Reshaping a minibinder against a Francisella iron-trafficking protein

The site posed a problem of mixed chemistry: hydrophobic side chains lay among polar and charged groups, across helices and loops, and a binder had to cover the former without stranding the latter. The target was the probable Fe(2+)-trafficking protein of Francisella tularensis subsp. tularensis. Every structure and binding effect described here was computed, not measured.

Target sequence: MTKVFCKKYHQELDAIPFQPLPGELGKKIHNEISNKAWQAWLAHQTILINEYRLNLIEPKAKEFLKEEMHKFLFEGKEEKPEQFSEI

Starting minibinder, 91 residues: LRRHVDDALDLADNLLRALRLMKNARLRRRLQRAIRRSRRRARAAKRVVVANGIGDGDAPGEAGRRVRRALRRIAPVFQAAIAEIVYYPNQ

Folding the sequences together gives this model.
Amino acid sequence: MTKVFCKKYHQELDAIPFQPLPGELGKKIHNEISNKAWQAWLAHQTILINEYRLNLIEPKAKEFLKEEMHKFLFEGKEEKPEQFSEI
Amino acid sequence: LRRHVDDALDLADNLLRALRLMKNARLRRRLQRAIRRSRRRARAAKRVVVANGIGDGDAPGEAGRRVRRALRRIAPVFQAAIAEIVYYPNQ
């Protein structure tokens, strides 16, 4: 089982099994973000889409999500792993 | 819990609209089929929500477990489509 030092949670945690996104950003996330943090982002991303009623056909919505992902994964304050309800 | 099911139905339609612009026809059709299957699952979950009077809070018991299970099965399909629509450069 592969471990990474997760930049979001500042501890060694299980890595994302496969590179989650293309390109340099995807490689960075794979190397620096735990699977737990990635799953937390995916859940948060869905909340953002629903709460802001983002239309994913629109370029502005896509740019918003890209910016929020970076903030969530790399620019947030040090936080303990978020508790998620089973969905 | 009801809100999560309603949100899933809305998101399915959102994704289907966005996928119409995807240039890769084989991938587009694969994702569209998967989302439509997930939308059917969300509609079935909505019937359970209505039949059991499930509100926005957690619902204990078998009915709540069925709805949560449906949502868990739907989530990875939607996330795969979101990734293709938002983050992949040829979309």

The binder's first helix met target N50, E51 and the loop from L54 to I57, while its third helix lay against target residues including L42, Q45, I49 and L65. Each new design was made from, and compared with, the best so far, called the reference.

The first design changed E to Q at position 84, a third-helix residue with no steady target contact. The mutation was predicted to increase affinity, and this design became the reference. Q84 made no steady contact either, so the contacts did not explain the gain.

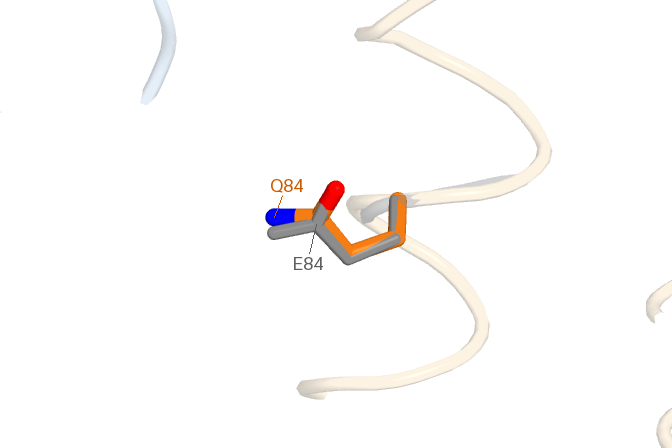
E to Q at position 84, with the old side chain gray and the new one orange; target residues, blue in close-ups, are too distant to appear. These views use one predicted model apiece and draw its polar contacts as dashes; the text follows the consensus of the predictions, so the two can differ.

Next came L to W at position 21 with Q to M at position 79, where the old residues rested on target I57 and L42, respectively. The result was likely a far poorer binder than the reference. Both contacts survived and M79 added target W38, but binder N14 lost its hydrogen bond to the target L56 backbone. Neither mutation could be blamed alone.

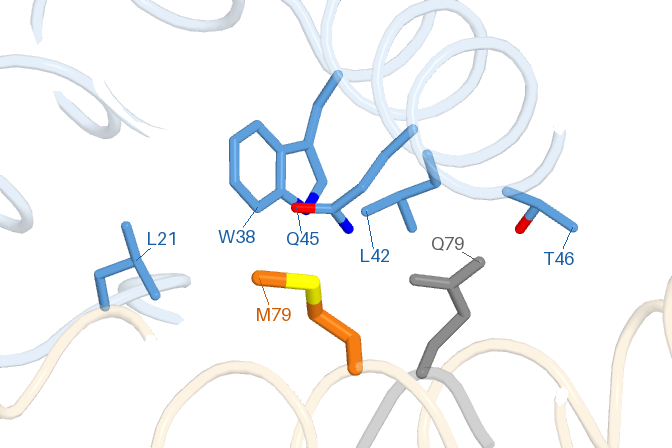
Q to M at position 79, with target W38, L42, Q45 and T46.

N to D at position 24 altered a binder loop residue without a steady target partner. It was a probable wash. D24 also found no partner, and new contacts elsewhere, including binder Q91 with target K62, brought no evident benefit.

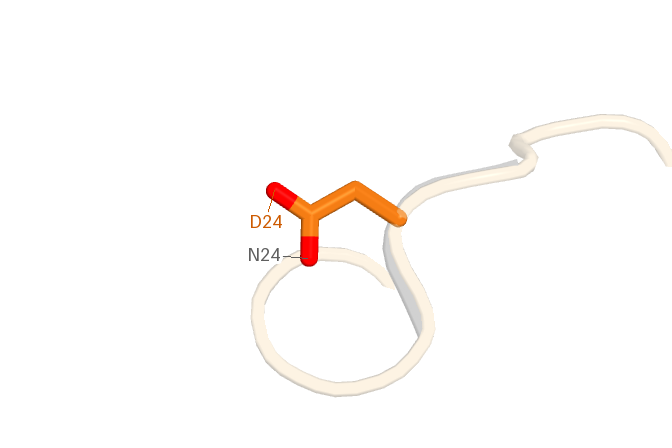
N to D at position 24, with no target residue near enough to draw.

Q to F at position 79 replaced the glutamine lying against target L42. This variant was expected to be far less able to bind. The ring reached target L21, W38 and L42, but binder N14 and A18 lost contacts with target L56. Added bulk here may have shifted the first helix.

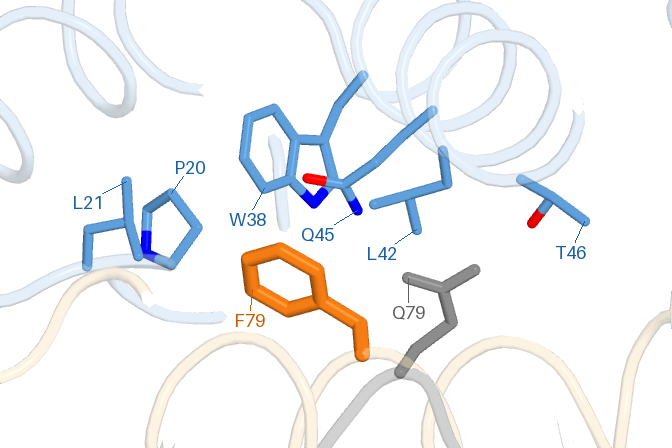
Q to F at position 79, with target L21, W38 and L42.

L to H at position 21 changed the binder leucine touching target I57. It was likely a setback. Histidine still met I57, but neighboring contacts with target L56 were lost. A polar ring probably suited this hydrophobic loop less well than leucine.

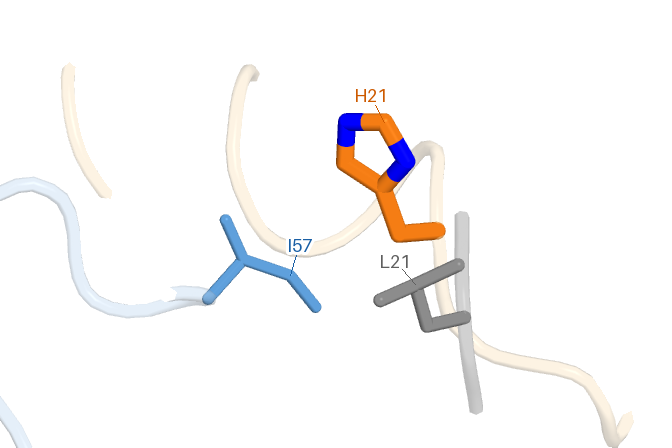
L to H at position 21, beside target I57.

Q to E at position 79 was paired with Y to G at position 87. Q79 had touched target L42, while Y87 lay against target L21, Q45, K66 and M69 and hydrogen-bonded to Q45. The pair was predicted to render the binder far less potent. E79 stayed on L42, but G87 only grazed the target. Losing the ring was a plausible cause, though the new charge could have contributed.

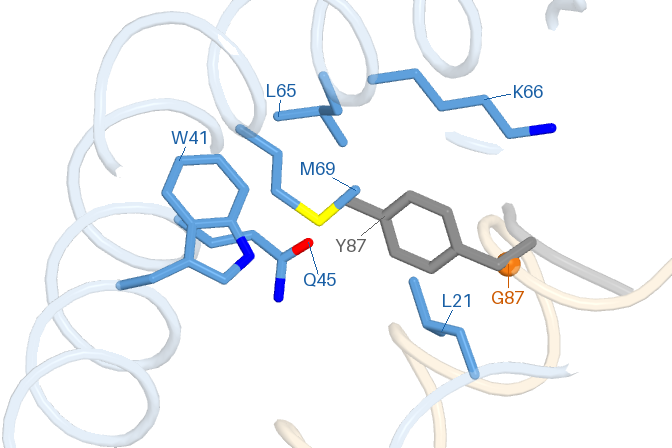
Y to G at position 87, with target L21, Q45, K66 and M69.

R to A at position 17 came with V to L at position 86. R17 had brushed target N55 and I57, and V86 sat against target K62, L65 and K66. Together the changes sharply decreased predicted affinity. A17 settled on I57, while both L86 and binder Y87 lost K66. Leucine may have fitted poorly in valine's space, but its effect was not isolated.

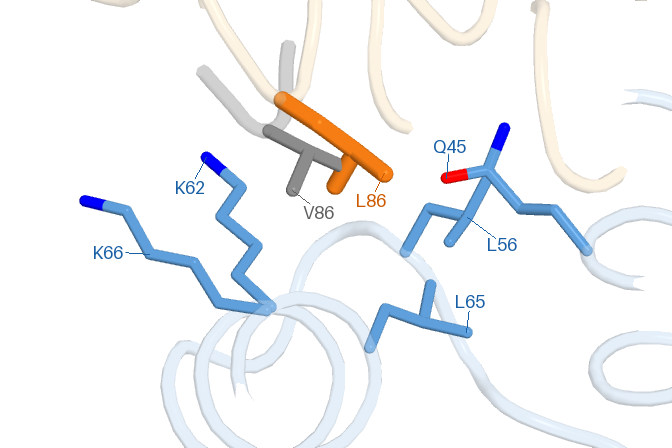
V to L at position 86, with target K62, L65 and K66.

Q to T at position 79 shortened the side chain on target L42, giving what was likely a poorer binder. T79 kept that contact, while binder Y87 lost target K66 and gained a hydrogen bond to target W41. Glutamine's reach and neutral amide may have suited this partly polar spot. In the starting model it had hydrogen-bonded to target Q45, T46 and the L42 backbone, although those bonds were not evident in the reference.

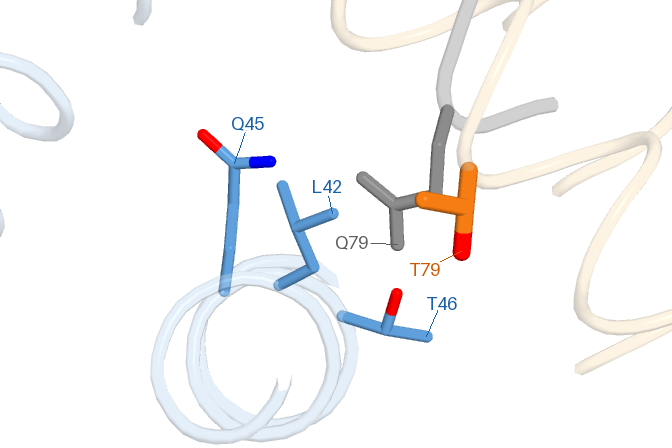
Q to T at position 79, with target L42, Q45 and T46.

N to Q at position 14 was combined with A to L at position 83. N14 had hydrogen-bonded to the backbone of target L54 and L56, whereas A83 had no steady contact. This was a probable improvement, and both mutations joined Q84 in the reference. Q14 preserved the backbone bonds, and L83 reached target W38 and L42. Covering that hydrophobic patch plausibly helped, though the credit belonged to the pair.

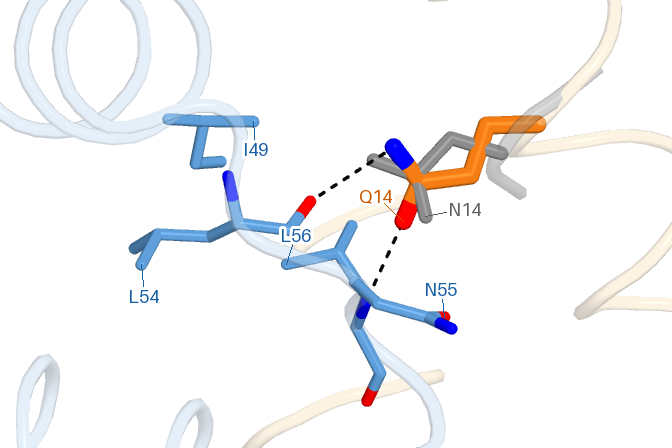
N to Q at position 14, with target L54, N55 and L56.

D to R at position 10 accompanied R to A at position 17. D10 had skimmed target R53, and R17 now had no steady partner. The variant was expected to bind about as well as the reference. A17 made no steady contact, and R10 put a positive charge near R53, apparently without much net cost.

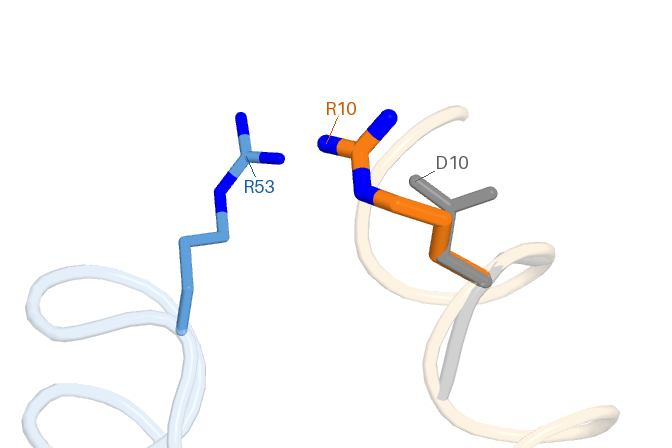
D to R at position 10, beside target R53.

D to N at position 6 neutralized a first-helix residue with no lasting target contact. It was likely a wash. N6 remained unengaged, and a new salt bridge from binder D10 to target R53 seemed to add little.

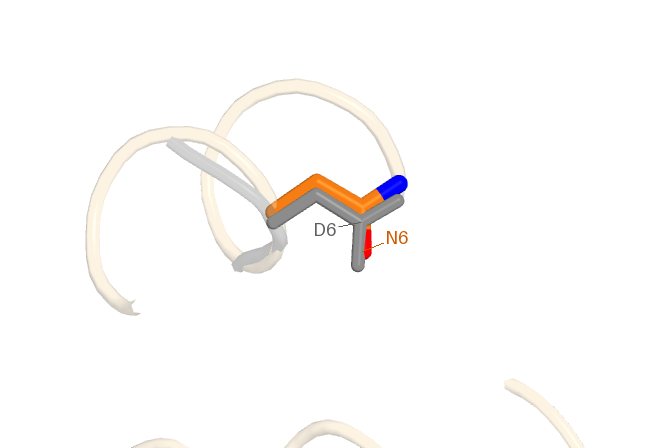
D to N at position 6, with no target residue in drawing range.

V to Q at position 86 replaced the valine against target K62 and L65. It rendered the modelled binder less potent. Q86 retained both partners, but binder I85 lost target L56, and binder Y87 lost its packing and hydrogen bond with target Q45. As with leucine, a longer side chain here may have unsettled its neighbors.

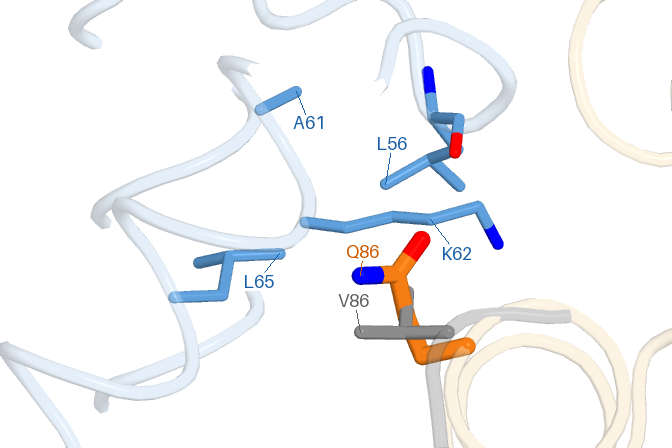
V to Q at position 86, with target L56, K62 and L65.

H to R at position 4 changed a residue in glancing contact with target S85 and I87. Predicted affinity was essentially unaltered. R4 lay on S85, and other binder residues also met the target's C-terminal tail, suggesting that contacts there were worth little.

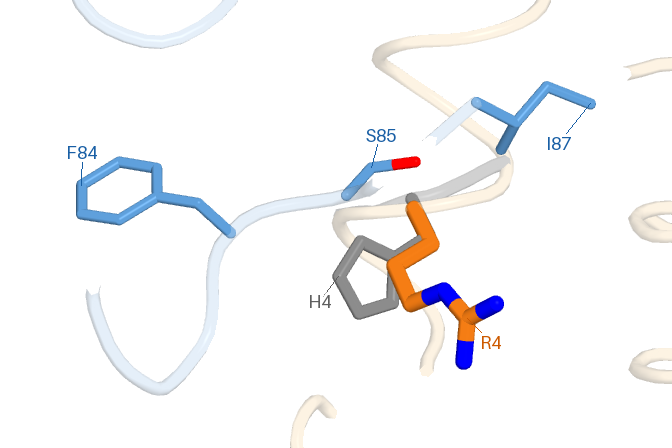
H to R at position 4, with target F84, S85 and I87.

Y to W at position 87 enlarged the ring lying among target L21, Q45, K66 and M69. The design was likely a poorer binder than the reference. W87 kept the hydrogen bond to Q45 and reached target L65, but binder L83 lost target W38, and binder I85 lost its backbone hydrogen bond to target K62. The larger ring probably nudged the helix out of its seat.

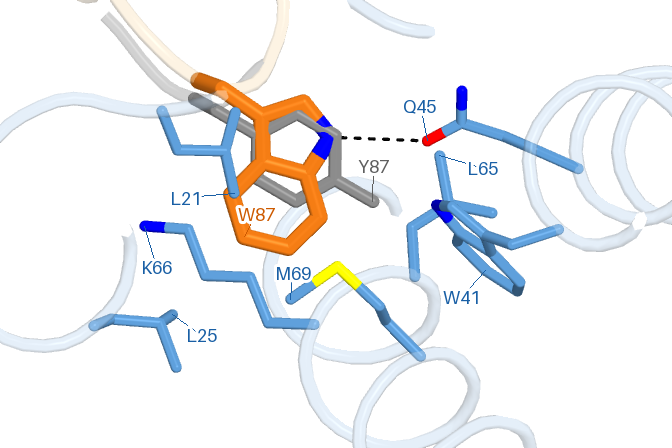
Y to W at position 87, with target L21, Q45, L65, K66 and M69.

I to W at position 82 was tried with L to M at position 83. I82 had rested on target Q45 and I49, and L83 on target W38 and L42. The probable impairment was large. The complex could not be modelled reliably, so no new contacts could be read. Crowding by tryptophan was a reasonable guess, but neither mutation was tested alone.

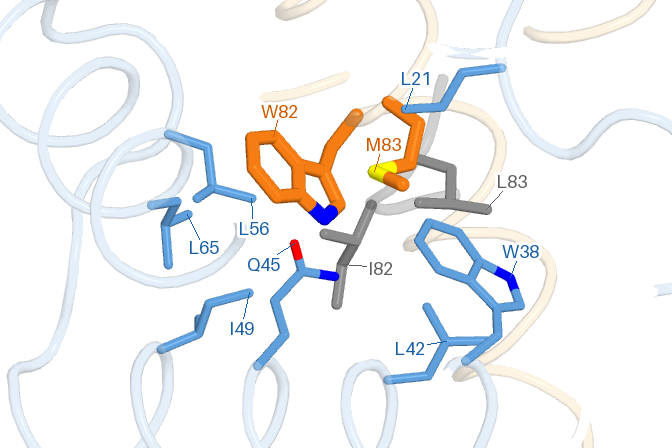
I to W at position 82 and L to M at position 83, with target W38, L42, Q45 and I49.

L to I at position 83 moved the branch point of the side chain covering target W38 and L42. The variant was predicted to be about as able to bind, and leucine stayed. I83 touched only L42, which suggested that reaching W38 was not essential.

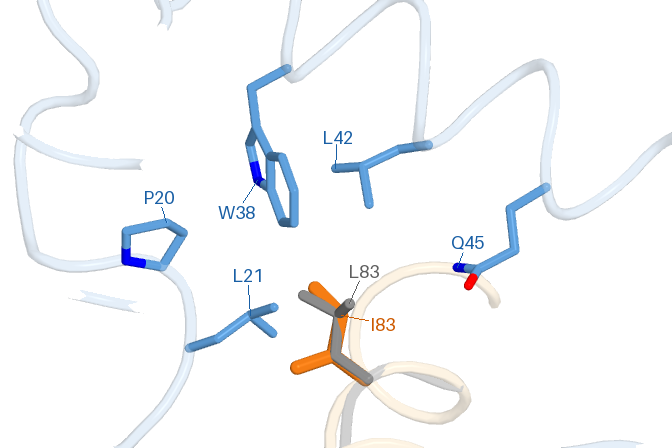
L to I at position 83, with target L21, W38 and L42.

A to V at position 81 enlarged a third-helix residue with no steady target contact. It was likely a slight improvement and was carried into the reference. V81 did not engage the target either, and binder I85 lost target L56, leaving the small gain unexplained by contacts.

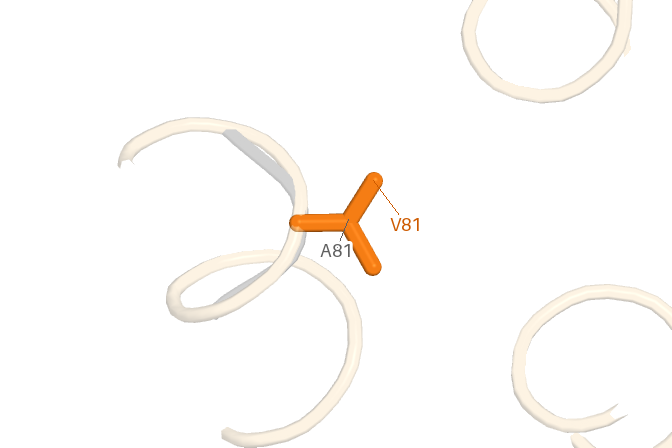
A to V at position 81, with no target residue close enough to show.

Q to L at position 14 replaced the amide bonded to the backbone of target L54 and L56. It was predicted to render the binder far less potent. L14 lay against target N55 and L56, but its side chain could form no hydrogen bonds, and binder I85 and Y88 lost hydrogen bonds too. The target loop's backbone probably needed a polar partner, which asparagine and glutamine had both supplied.

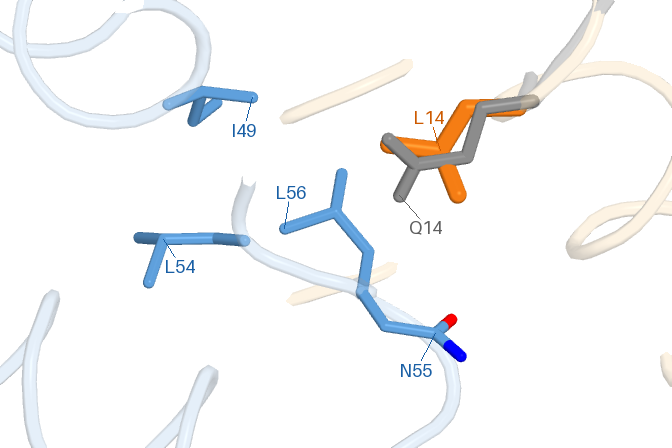
Q to L at position 14, with target I49, L54, N55 and L56.

The best design overall carried N to Q at position 14, A to V at position 81, A to L at position 83 and E to Q at position 84. It was predicted to bind far better than the start, with a confidently modelled interface.

Final sequence: LRRHVDDALDLADQLLRALRLMKNARLRRRLQRAIRRSRRRARAAKRVVVANGIGDGDAPGEAGRRVRRALRRIAPVFQAVILQIVYYPNQ

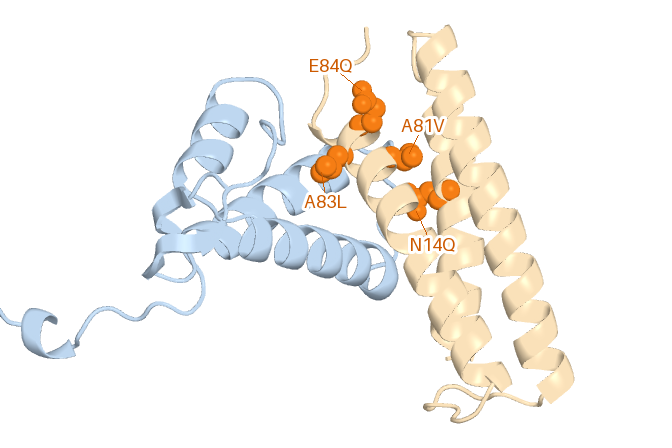
The final complex, with the target pale blue, the binder pale orange and the side chains that differ from the start as orange spheres.

On the binder's first helix, the predictions favored an amide at position 14 for the backbone of target L54 and L56, and leucine at 21 against target I57. On the third, they favored glutamine at 79 beside target L42, leucine or isoleucine at 83 on that same residue, compact valine at 86 against target K62 and L65, and tyrosine at 87 to combine ring packing with a hydrogen bond to target Q45. Isoleucine at 82 covered target I49, though it was probed only in a pair. Away from direct contact, glutamine was preferred at 84 and, slightly, valine at 81. Extra contacts with the target's tail offered little. The predictions argued against losing the amide at 14 or 79 and against added bulk at 79, 86, 87 and perhaps 82, since larger side chains repeatedly came with lost contacts elsewhere.